# Mutating a nanobody against an Aeromonas LysR regulator

The target is a LysR family transcriptional regulator from Aeromonas, possibly a single domain of it: MNIARLKNFTEIVKNNFNISATAEKLYTSQPTLSKQMKMLEEELGQALFTRKGKNLAGLTPMGEQVMELARGVVAQVEQIGQLSLGDQLATSGVLRIATTHTMARYKLCRRSLPNSPAATPR

The starting binder is this nanobody, numbered sequentially along its chain: QVQLQESGGGLVQAGGSLRLSCAASGNIDFIFGEGWYRQAPGKERELVAGIRIGGRTKYADSVKGRFTISRDNAKNTVYLQMNSLKPEDTAVYYCAVSLYLTDWDDPDSLYWGQGTQVTVSS

In silico complex, binder last:
């Protein structure tokens, strides 16, 4: 499972299934991004996107489930990266100014994560 | 922690059109389901239209062919285009969102807007 492909999957959804615009935002090509999504679907053995002609139209039921989990994975990966920036700021004061949101992230309690039993039955 | 800003309500003559908008903000990573409910005086709140993050839609029979729900994932915004309005469409319209794949049948799992009045004069 490739975390970068999961992140790119979430970006396509966030950009209204516009693969070309998403590829441009991610500084990659549309053929490269399309191949990454095909590889993700092949690895999972199911389609994630619905299509209308050649264009992506939305998500399959599997695609919706993967999207919910993938946003959680991407959020945790970003949180790990912020720990590294936190350590870097502890040794260099300059970087703390550039990352003013790091401490707000640590104050988000685990209860607000999508997997909280109090929030959903999933 | 989720804030919903509804707009687009008001007074319109029968046969007219309105477009409702609901923008979600706050501490959210994604919105899985969005919808519009309505409540006329002395009646129970009913689902008018729903849309899932994957693009699938659902409509009450009374509004099919006249109302169109859509979403813009980049703006965390849902729209309800209401055409051919009738006096019986007069109600307070509520935006509702789900942060999980949990079914629309659990109102306690939804975040609700404060409502916007739609009045259709004969």
């Amino acid at each position: 499972m490739n975390i970068a492909r999961l992140k790119n999957f979430t970006e396509i959804v966030k950009n209204n299934f516009n693969i070309s615009a998403t590829a441009e935002k991610l500084y990659t090509s549309q053929p490269t991004l399309s191949k990454q999504m095909k590889m993700l679907e092949e690895e999972l053995g199911q389609a994630l996107f619905t299509r209308k002609g050649k264009n992506l139209a939305g998500l399959t039921p599997m695609g919706e489930q993967v999207m919910e989990l993938a946003r959680g994975v991407v959020a945790q990966v970003e949180q790990i990266g912020q720990l590294s920036l936190g350590d870097q700021l502890a040794t260099s004061g300059v970087l703390r100014i550039a990352t003013t949101h790091t401490m707000a992230r640590y104050k988000l309690c685990r209860r607000s994560l999508p997997n909280s039993p109090a929030a959903t039955p999933r | 922690q989720v804030q919903l800003q509804e707009s687009g309500g008001g007074l319109v003559q029968a046969g007219g059109s309105l477009r409702l908008s609901c923008a979600a903000s706050g501490n959210i990573d994604f919105i899985f389901g969005e919808g519009w409910y309505r409540q006329a005086p002395g009646k129970e709140r009913e689902l008018v239209a729903g849309i899932r993050i994957g693009g699938r839609t659902k409509y009450a029979d009374s509004v099919k062919g006249r109302f169109t729900i859509s979403r813009d994932n980049a703006k965390n915004t849902v729209y309800l285009q209401m055409n051919s309005l009738k006096p019986e469409d007069t109600a307070v319209y509520y935006c509702a969102v789900s942060l999980y794949l949990t079914d629309w049948d659990d109102p306690d799992s939804l975040y609700w807007g404060q409502g916007t009045q739609v009045t259709v004069s004969s």

All structures and binding effects here are predicted from computer models, not measured.

## Y100R+L101S+S109T

How would you characterise the predicted effect of Y100R+L101S+S109T on binding?

Result: Binding is essentially unaltered, so the starting design remains the reference.

In the binder's CDR3, Arg100 adds a salt bridge to target Glu68 and Ser101 adds a hydrogen bond to it, while position 109 has no stable contact. The pose shifts, however. Binder Asp29 pairs with target Arg71, but binder Ile53 trades target Val13 and Met67 for Glu64, and binder Gly54 loses its backbone hydrogen bond to target Leu59. Gains and losses may cancel.

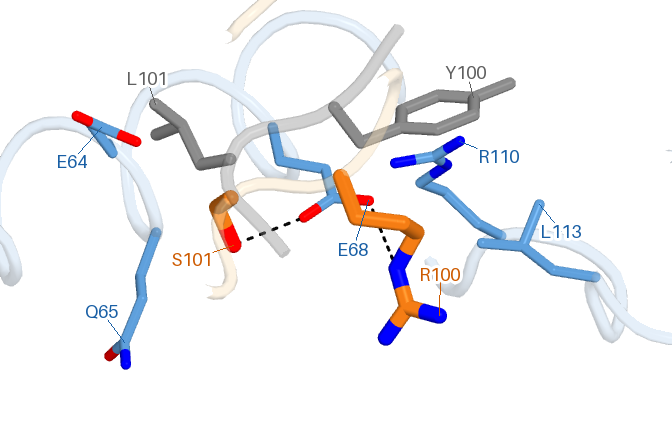
L101S and Y100R near target Glu64, Gln65 and Glu68, with the old binder laid onto the new pose, old side chains gray, new ones orange and target residues blue. These views use one predicted model apiece and draw its polar contacts as dashes; the discussion ignores those that don't recur across predictions.

## D29F+I53M+L101I

Does D29F+I53M+L101I reduce the binder's predicted affinity?

Result: Yes, sharply.

No reliable pose emerges. In the reference, Asp29 of CDR1 grazes target Lys14 and Arg71, Ile53 of CDR2 rests on target Val13 and Met67, and Leu101 lies against target Glu64, Gln65 and Glu68. The last two swaps stay hydrophobic but change shape, which may matter, though no mutation can be singled out.

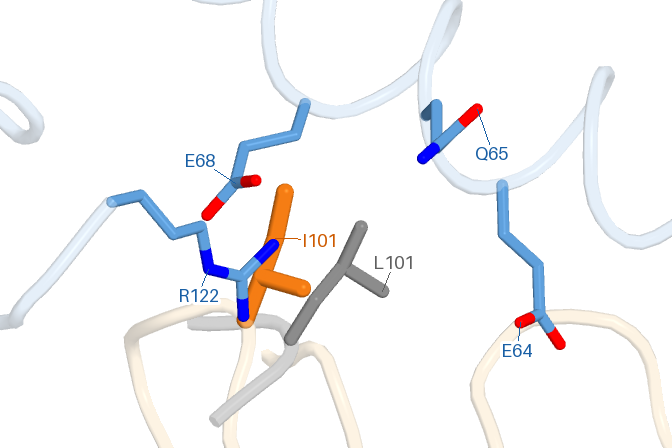
L101I on the reference pose, near target Glu64, Gln65 and Glu68.

## P107Y

What is the expected affinity change for the P107Y variant?

Result: An increase, and this variant becomes the reference.

Neither proline nor tyrosine at this CDR3 position makes lasting contact with the target. Elsewhere, binder Asp29 gains a salt bridge to target Arg71 and binder Phe30 reaches target Thr10, while binder Arg52 loses its salt bridge to target Glu64. Proline restricts the backbone, so replacing it may let the loops settle differently.

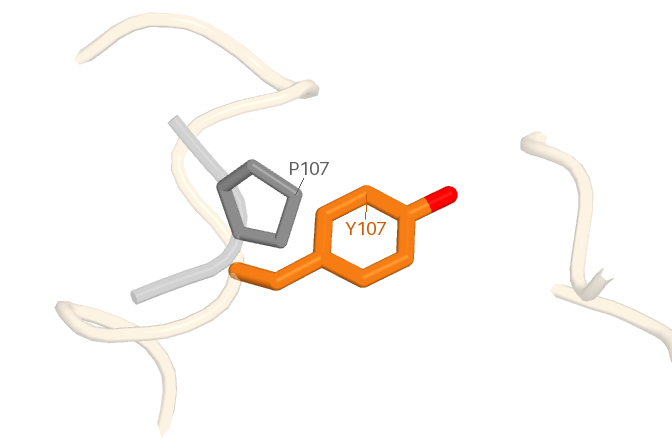
P107Y, with no target residue close enough to be drawn.

## F32Y+G54E+R56I

Is the F32Y+G54E+R56I variant predicted to bind worse?

Result: Yes, much worse.

The model cannot place this variant with confidence. In the reference, binder Phe32 sits against target Met67, Glu68 and Arg71, Gly54 bonds to the backbone of target Leu59, and Arg56 pairs with target Glu64. Removing that positive charge while adding a negative one nearby plausibly suits this acidic patch poorly.

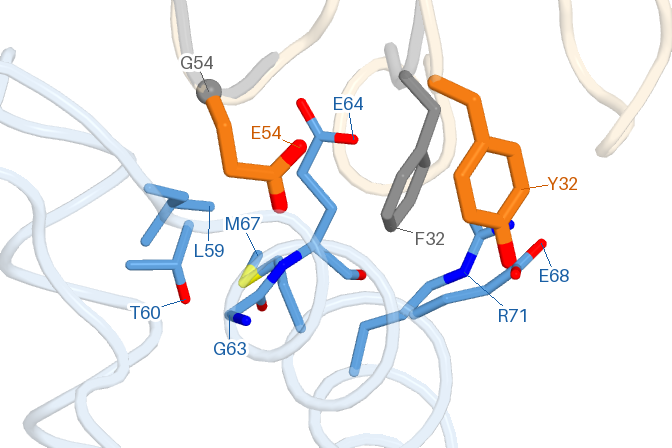
G54E and F32Y on the reference pose, near target Leu59, Glu64, Met67, Glu68 and Arg71.

## F30Y+I53L+L101R

How does F30Y+I53L+L101R affect predicted binding?

Result: Binding suffers badly.

No dependable complex is found. The binder's Phe30 normally nestles among target Thr10, Lys14, Met67 and Arg71, where an added hydroxyl may be hard to accommodate. But Leu53 also changes the shape facing target Val13 and Met67, and Arg101 puts a long, charged chain by target Glu68, so the cause stays open.

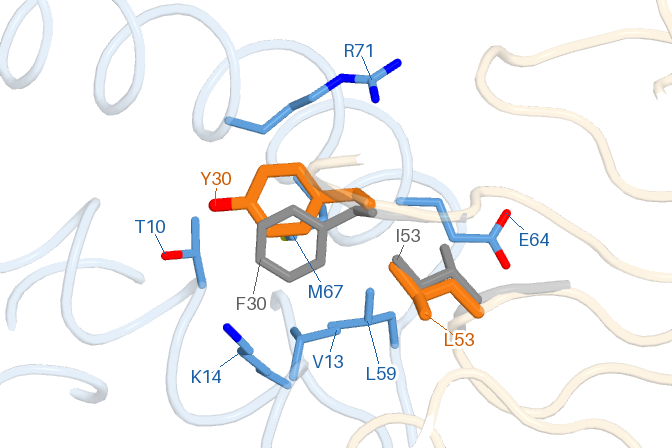
F30Y and I53L on the reference pose, near target Thr10, Val13, Lys14, Met67 and Arg71.

## I53Y

Does I53Y lower the predicted affinity?

Result: Yes, by a wide margin.

This mutation alone is enough to leave the binder without a credible pose. Its Ile53 fits against the hydrophobic side chains of target Val13 and Met67, and the likely inference is that this spot cannot accept a large ring with a polar tip.

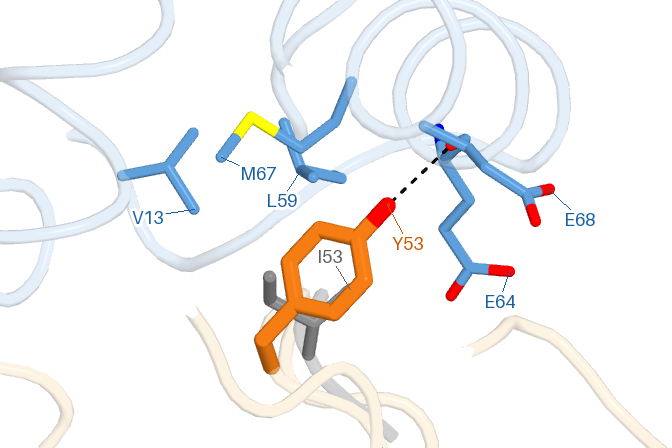
I53Y near target Val13, Leu59 and Met67.

## G33I+Y100T+D108G

What affinity change is expected from G33I+Y100T+D108G?

Result: An increase, so these mutations join P107Y in the reference.

Binder positions 33 and 108 have no persistent target contact before or after, and Thr100 only brushes target Glu68 and Arg71, as the tyrosine did. Binder Arg52 does regain its salt bridge to target Glu64. That suggests an indirect benefit, which cannot be assigned to any one mutation.

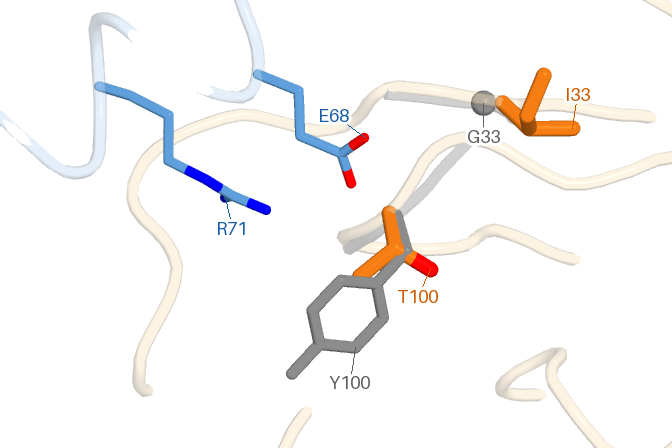
Y100T and G33I near target Glu68 and Arg71.

## D29Y+F32E+L101R

Is D29Y+F32E+L101R expected to bind the target worse?

Result: Yes, far worse.

The modelled pose becomes unreliable. Binder Tyr29 cannot keep the aspartate's salt bridge to target Arg71, and Glu32 puts a negative charge where a ring lay against target Met67 and the acidic Glu68. Both look costly, and Arg101, replacing the leucine beside target Glu68, evidently does not compensate.

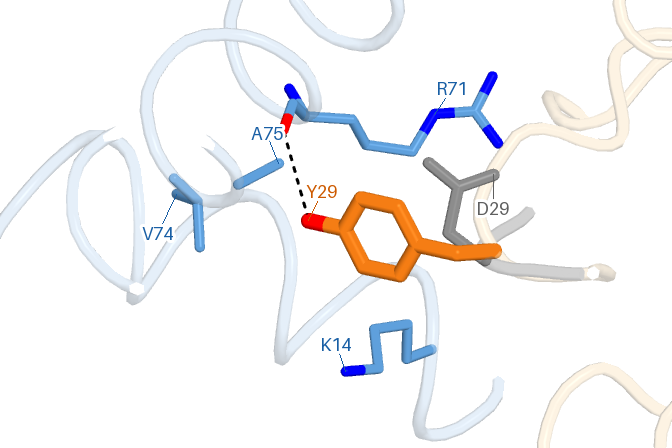
D29Y near target Lys14 and Arg71.

## L101Q

What is the predicted effect of L101Q on binding?

Result: Binding suffers.

Binder Gln101 keeps the packing and backbone hydrogen bond with target Glu68, and adds a hydrogen bond to the backbone of target Glu64. It gives up leucine's packing against target Glu64 and Gln65. The new bond apparently does not repay that loss and the cost of holding a flexible polar chain in place.

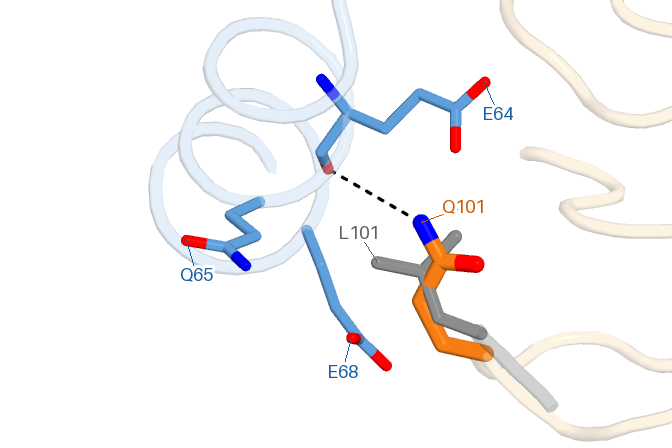
L101Q near target Glu64, Gln65 and Glu68.

## T100R+D103S+W104F

Does T100R+D103S+W104F weaken predicted binding?

Result: No, it leaves it about where it is, and the reference is kept.

Binder Arg100 turns a glancing contact into a salt bridge with target Glu68, while positions 103 and 104 still make no regular contact. Arginine here has now twice formed this bridge without a net gain, perhaps because the pairing barely outweighs the water each charge gives up.

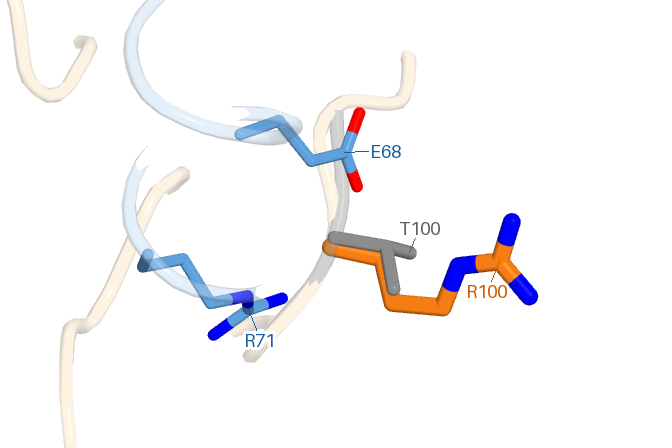
T100R near target Glu68 and Arg71.

## D29T+F30S+I53A

What is the expected affinity change for D29T+F30S+I53A?

Result: A large decrease.

No convincing pose remains. Binder Thr29 lacks the charge that paired with target Arg71, while Ser30 and Ala53 remove much of the hydrophobic bulk that covered target Thr10, Val13, Lys14 and Met67. Probably too little is left to anchor the binder.

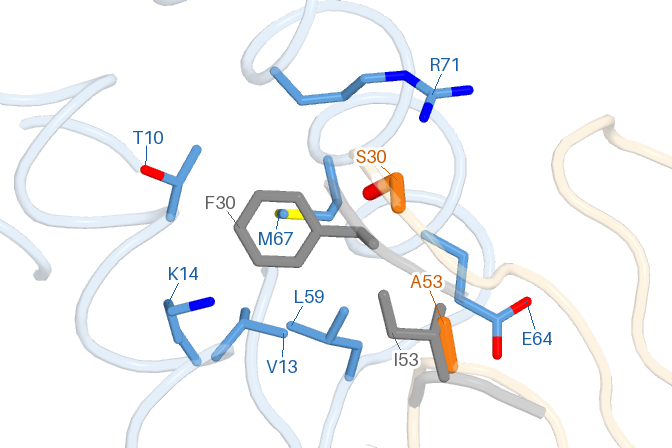
F30S and I53A on the reference pose, near target Thr10, Val13, Lys14, Met67 and Arg71.

## E34M+L101N+D105Y

Is the E34M+L101N+D105Y variant predicted to bind worse?

Result: No, better, and all three mutations enter the reference.

Binder Asn101 keeps the packing and backbone hydrogen bond with target Glu68 but lets go of Glu64 and Gln65. A backbone hydrogen bond from binder Gly54 to target Glu64 also disappears, and positions 34 and 105 have no stable contact. The contacts do not explain the gain. Shedding two acidic residues might help against an acidic surface, but no variant isolates that.

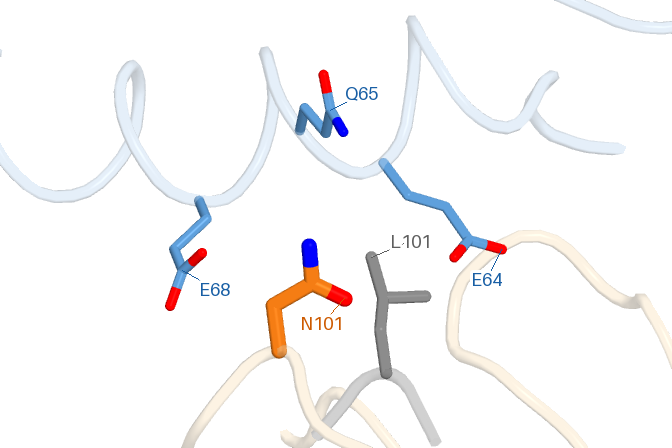
L101N near target Glu64, Gln65 and Glu68.

## D29P+G54A+N101S

How would you describe the predicted effect of D29P+G54A+N101S?

Result: Binding suffers heavily.

The binder has no trustworthy pose. Its Pro29 removes the charge facing target Arg71 and constrains CDR1, while Ala54 adds a methyl where the backbone meets target Leu59. Serine at 101, beside target Glu68, was tolerated in an earlier combination, making the other two mutations likelier causes.

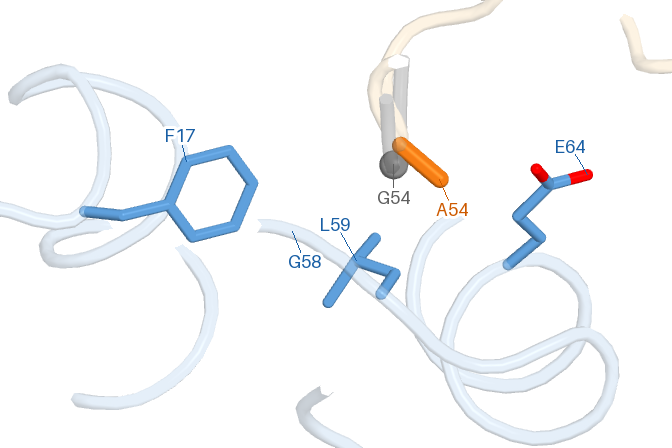
G54A near target Phe17, Gly58, Leu59 and Glu64.

## D29N+I53L+L99D

Does D29N+I53L+L99D reduce the predicted affinity?

Result: Yes, greatly.

Binder Asn29 has a backbone hydrogen bond to target Arg71 in place of the salt bridge and packing. Leu53 still meets target Val13 but no longer Met67. In CDR3, Asp99 keeps leucine's backbone bond to target Arg71, and binder Gly54 regains its bond to target Glu64. Even conservative swaps can cost contacts, and the losses at 29 and 53 plausibly drive the drop.

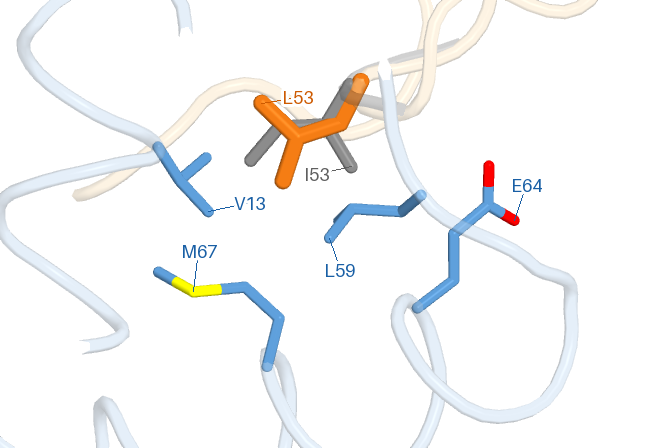
I53L near target Val13 and Met67.

## F30W+F32A+G54P

What change in affinity is expected for F30W+F32A+G54P?

Result: A steep decrease.

The pose shifts. Binder Trp30 reaches target Val13 instead of Thr10, Ala32 loses the ring's contacts with target Met67, Glu68 and Arg71, and Pro54 leans on target Phe17 instead of bonding to Leu59. Binder Arg52 also leaves target Glu64. New contacts, from binder Asp29 to target Lys14 and binder Ile53 to target Leu59, appear to be poor substitutes.

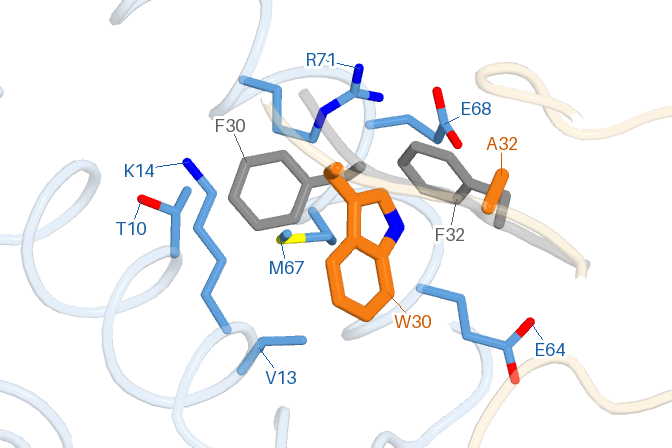
F30W and F32A near target Thr10, Val13, Lys14, Met67, Glu68 and Arg71.

## F32A+R56Y+N101D

Is F32A+R56Y+N101D expected to bind worse?

Result: Yes, much worse.

The model finds no pose it can support. Binder Ala32 removes the ring over target Met67, and Tyr56 replaces an arginine that lay against target Pro61 and paired with Glu64. Asp101 puts a negative charge beside target Glu68. Lost packing and charge repulsion could both contribute.

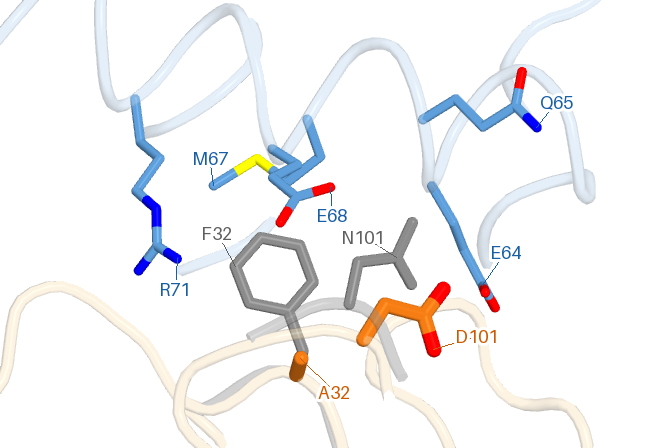
N101D and F32A on the reference pose, near target Glu64, Met67, Glu68 and Arg71.

## N27R+F32G+R52L

How does predicted binding respond to N27R+F32G+R52L?

Result: It suffers severely.

In CDR1, Arg27 gains only a faint touch on target His101, while Gly32 loses hold of target Met67, Glu68 and Arg71. Binder Leu52 merely skims target Glu64, with no salt bridge. Binder Asp29, Phe30 and Asn101 lose packing too, suggesting that the ring at 32, the arginine at 52, or both help seat their neighbours.

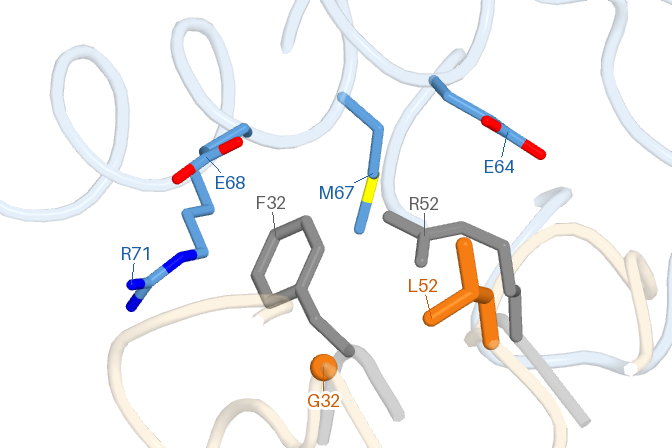
F32G and R52L near target Glu64, Met67, Glu68 and Arg71.

## D29W+F30T+G54N

Does D29W+F30T+G54N lower the predicted affinity?

Result: Yes, substantially.

The variant cannot be placed reliably. Binder Trp29 offers bulk but no charge to target Arg71, Thr30 is probably too small to span target Thr10, Lys14, Met67 and Arg71, and Asn54 adds a side chain at the backbone contact with target Leu59. Their separate effects are unknown.

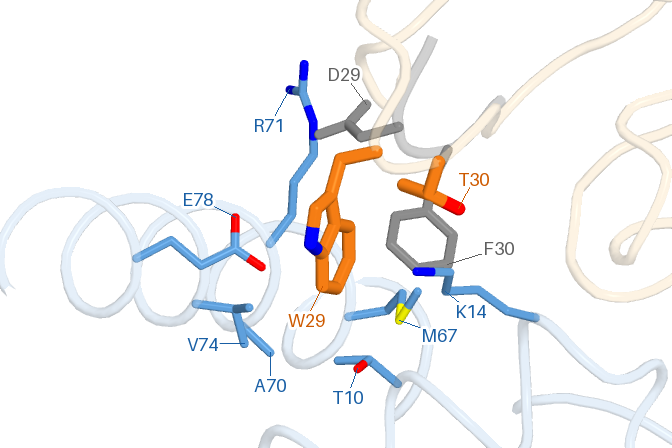
D29W and F30T on the reference pose, near target Thr10, Lys14, Met67 and Arg71.

## The final design

The best design carries G33I+E34M+Y100T+L101N+D105Y+P107Y+D108G: QVQLQESGGGLVQAGGSLRLSCAASGNIDFIFIMGWYRQAPGKERELVAGIRIGGRTKYADSVKGRFTISRDNAKNTVYLQMNSLKPEDTAVYYCAVSLTNTDWYDYGSLYWGQGTQVTVSS

It is predicted to bind far better than the start, with a confidently modelled interface. Of the mutated residues, only Asn101 contacts the target steadily, so much of the gain is probably indirect.

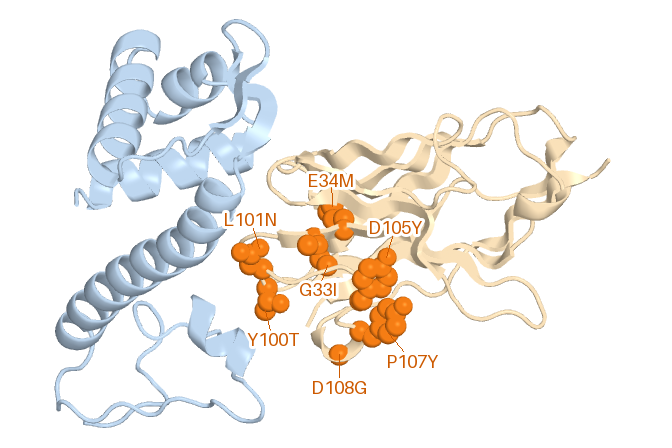
The final complex, with the target pale blue, the binder pale orange and the side chains that differ from the start as orange spheres.

## What this target wants

The predictions favor a hydrophobic core around target Met67. Binder Phe30 and Phe32 supply flat rings that also lie against target Arg71, and Ile53 supplies a compact, branched chain against target Val13. Every variant changing one of these fares far worse, though only I53Y is tested alone.

Around that core, they favor matched charges: aspartate at binder position 29 for target Arg71, and arginines at 52 and 56 for target Glu64. They also favor keeping binder Gly54, whose backbone bonds to target Leu59. The binder's framework residues Asp72, Asn73 and Ala74, never mutated, add hydrogen bonds along target Val13, Lys14 and Asn16.

In CDR3, the backbones of Leu99 and Asn101 bond to target Arg71 and Glu68 respectively. Position 101 accepts leucine or, in combination, asparagine or serine, while glutamine is disfavored.

The predictions argue against resizing the core side chains, stripping the paired charges, or placing acids beside target Glu64 and Glu68. An extra salt bridge from binder position 100 brings no evident benefit, and the more promising places to vary are loop positions just outside the interface.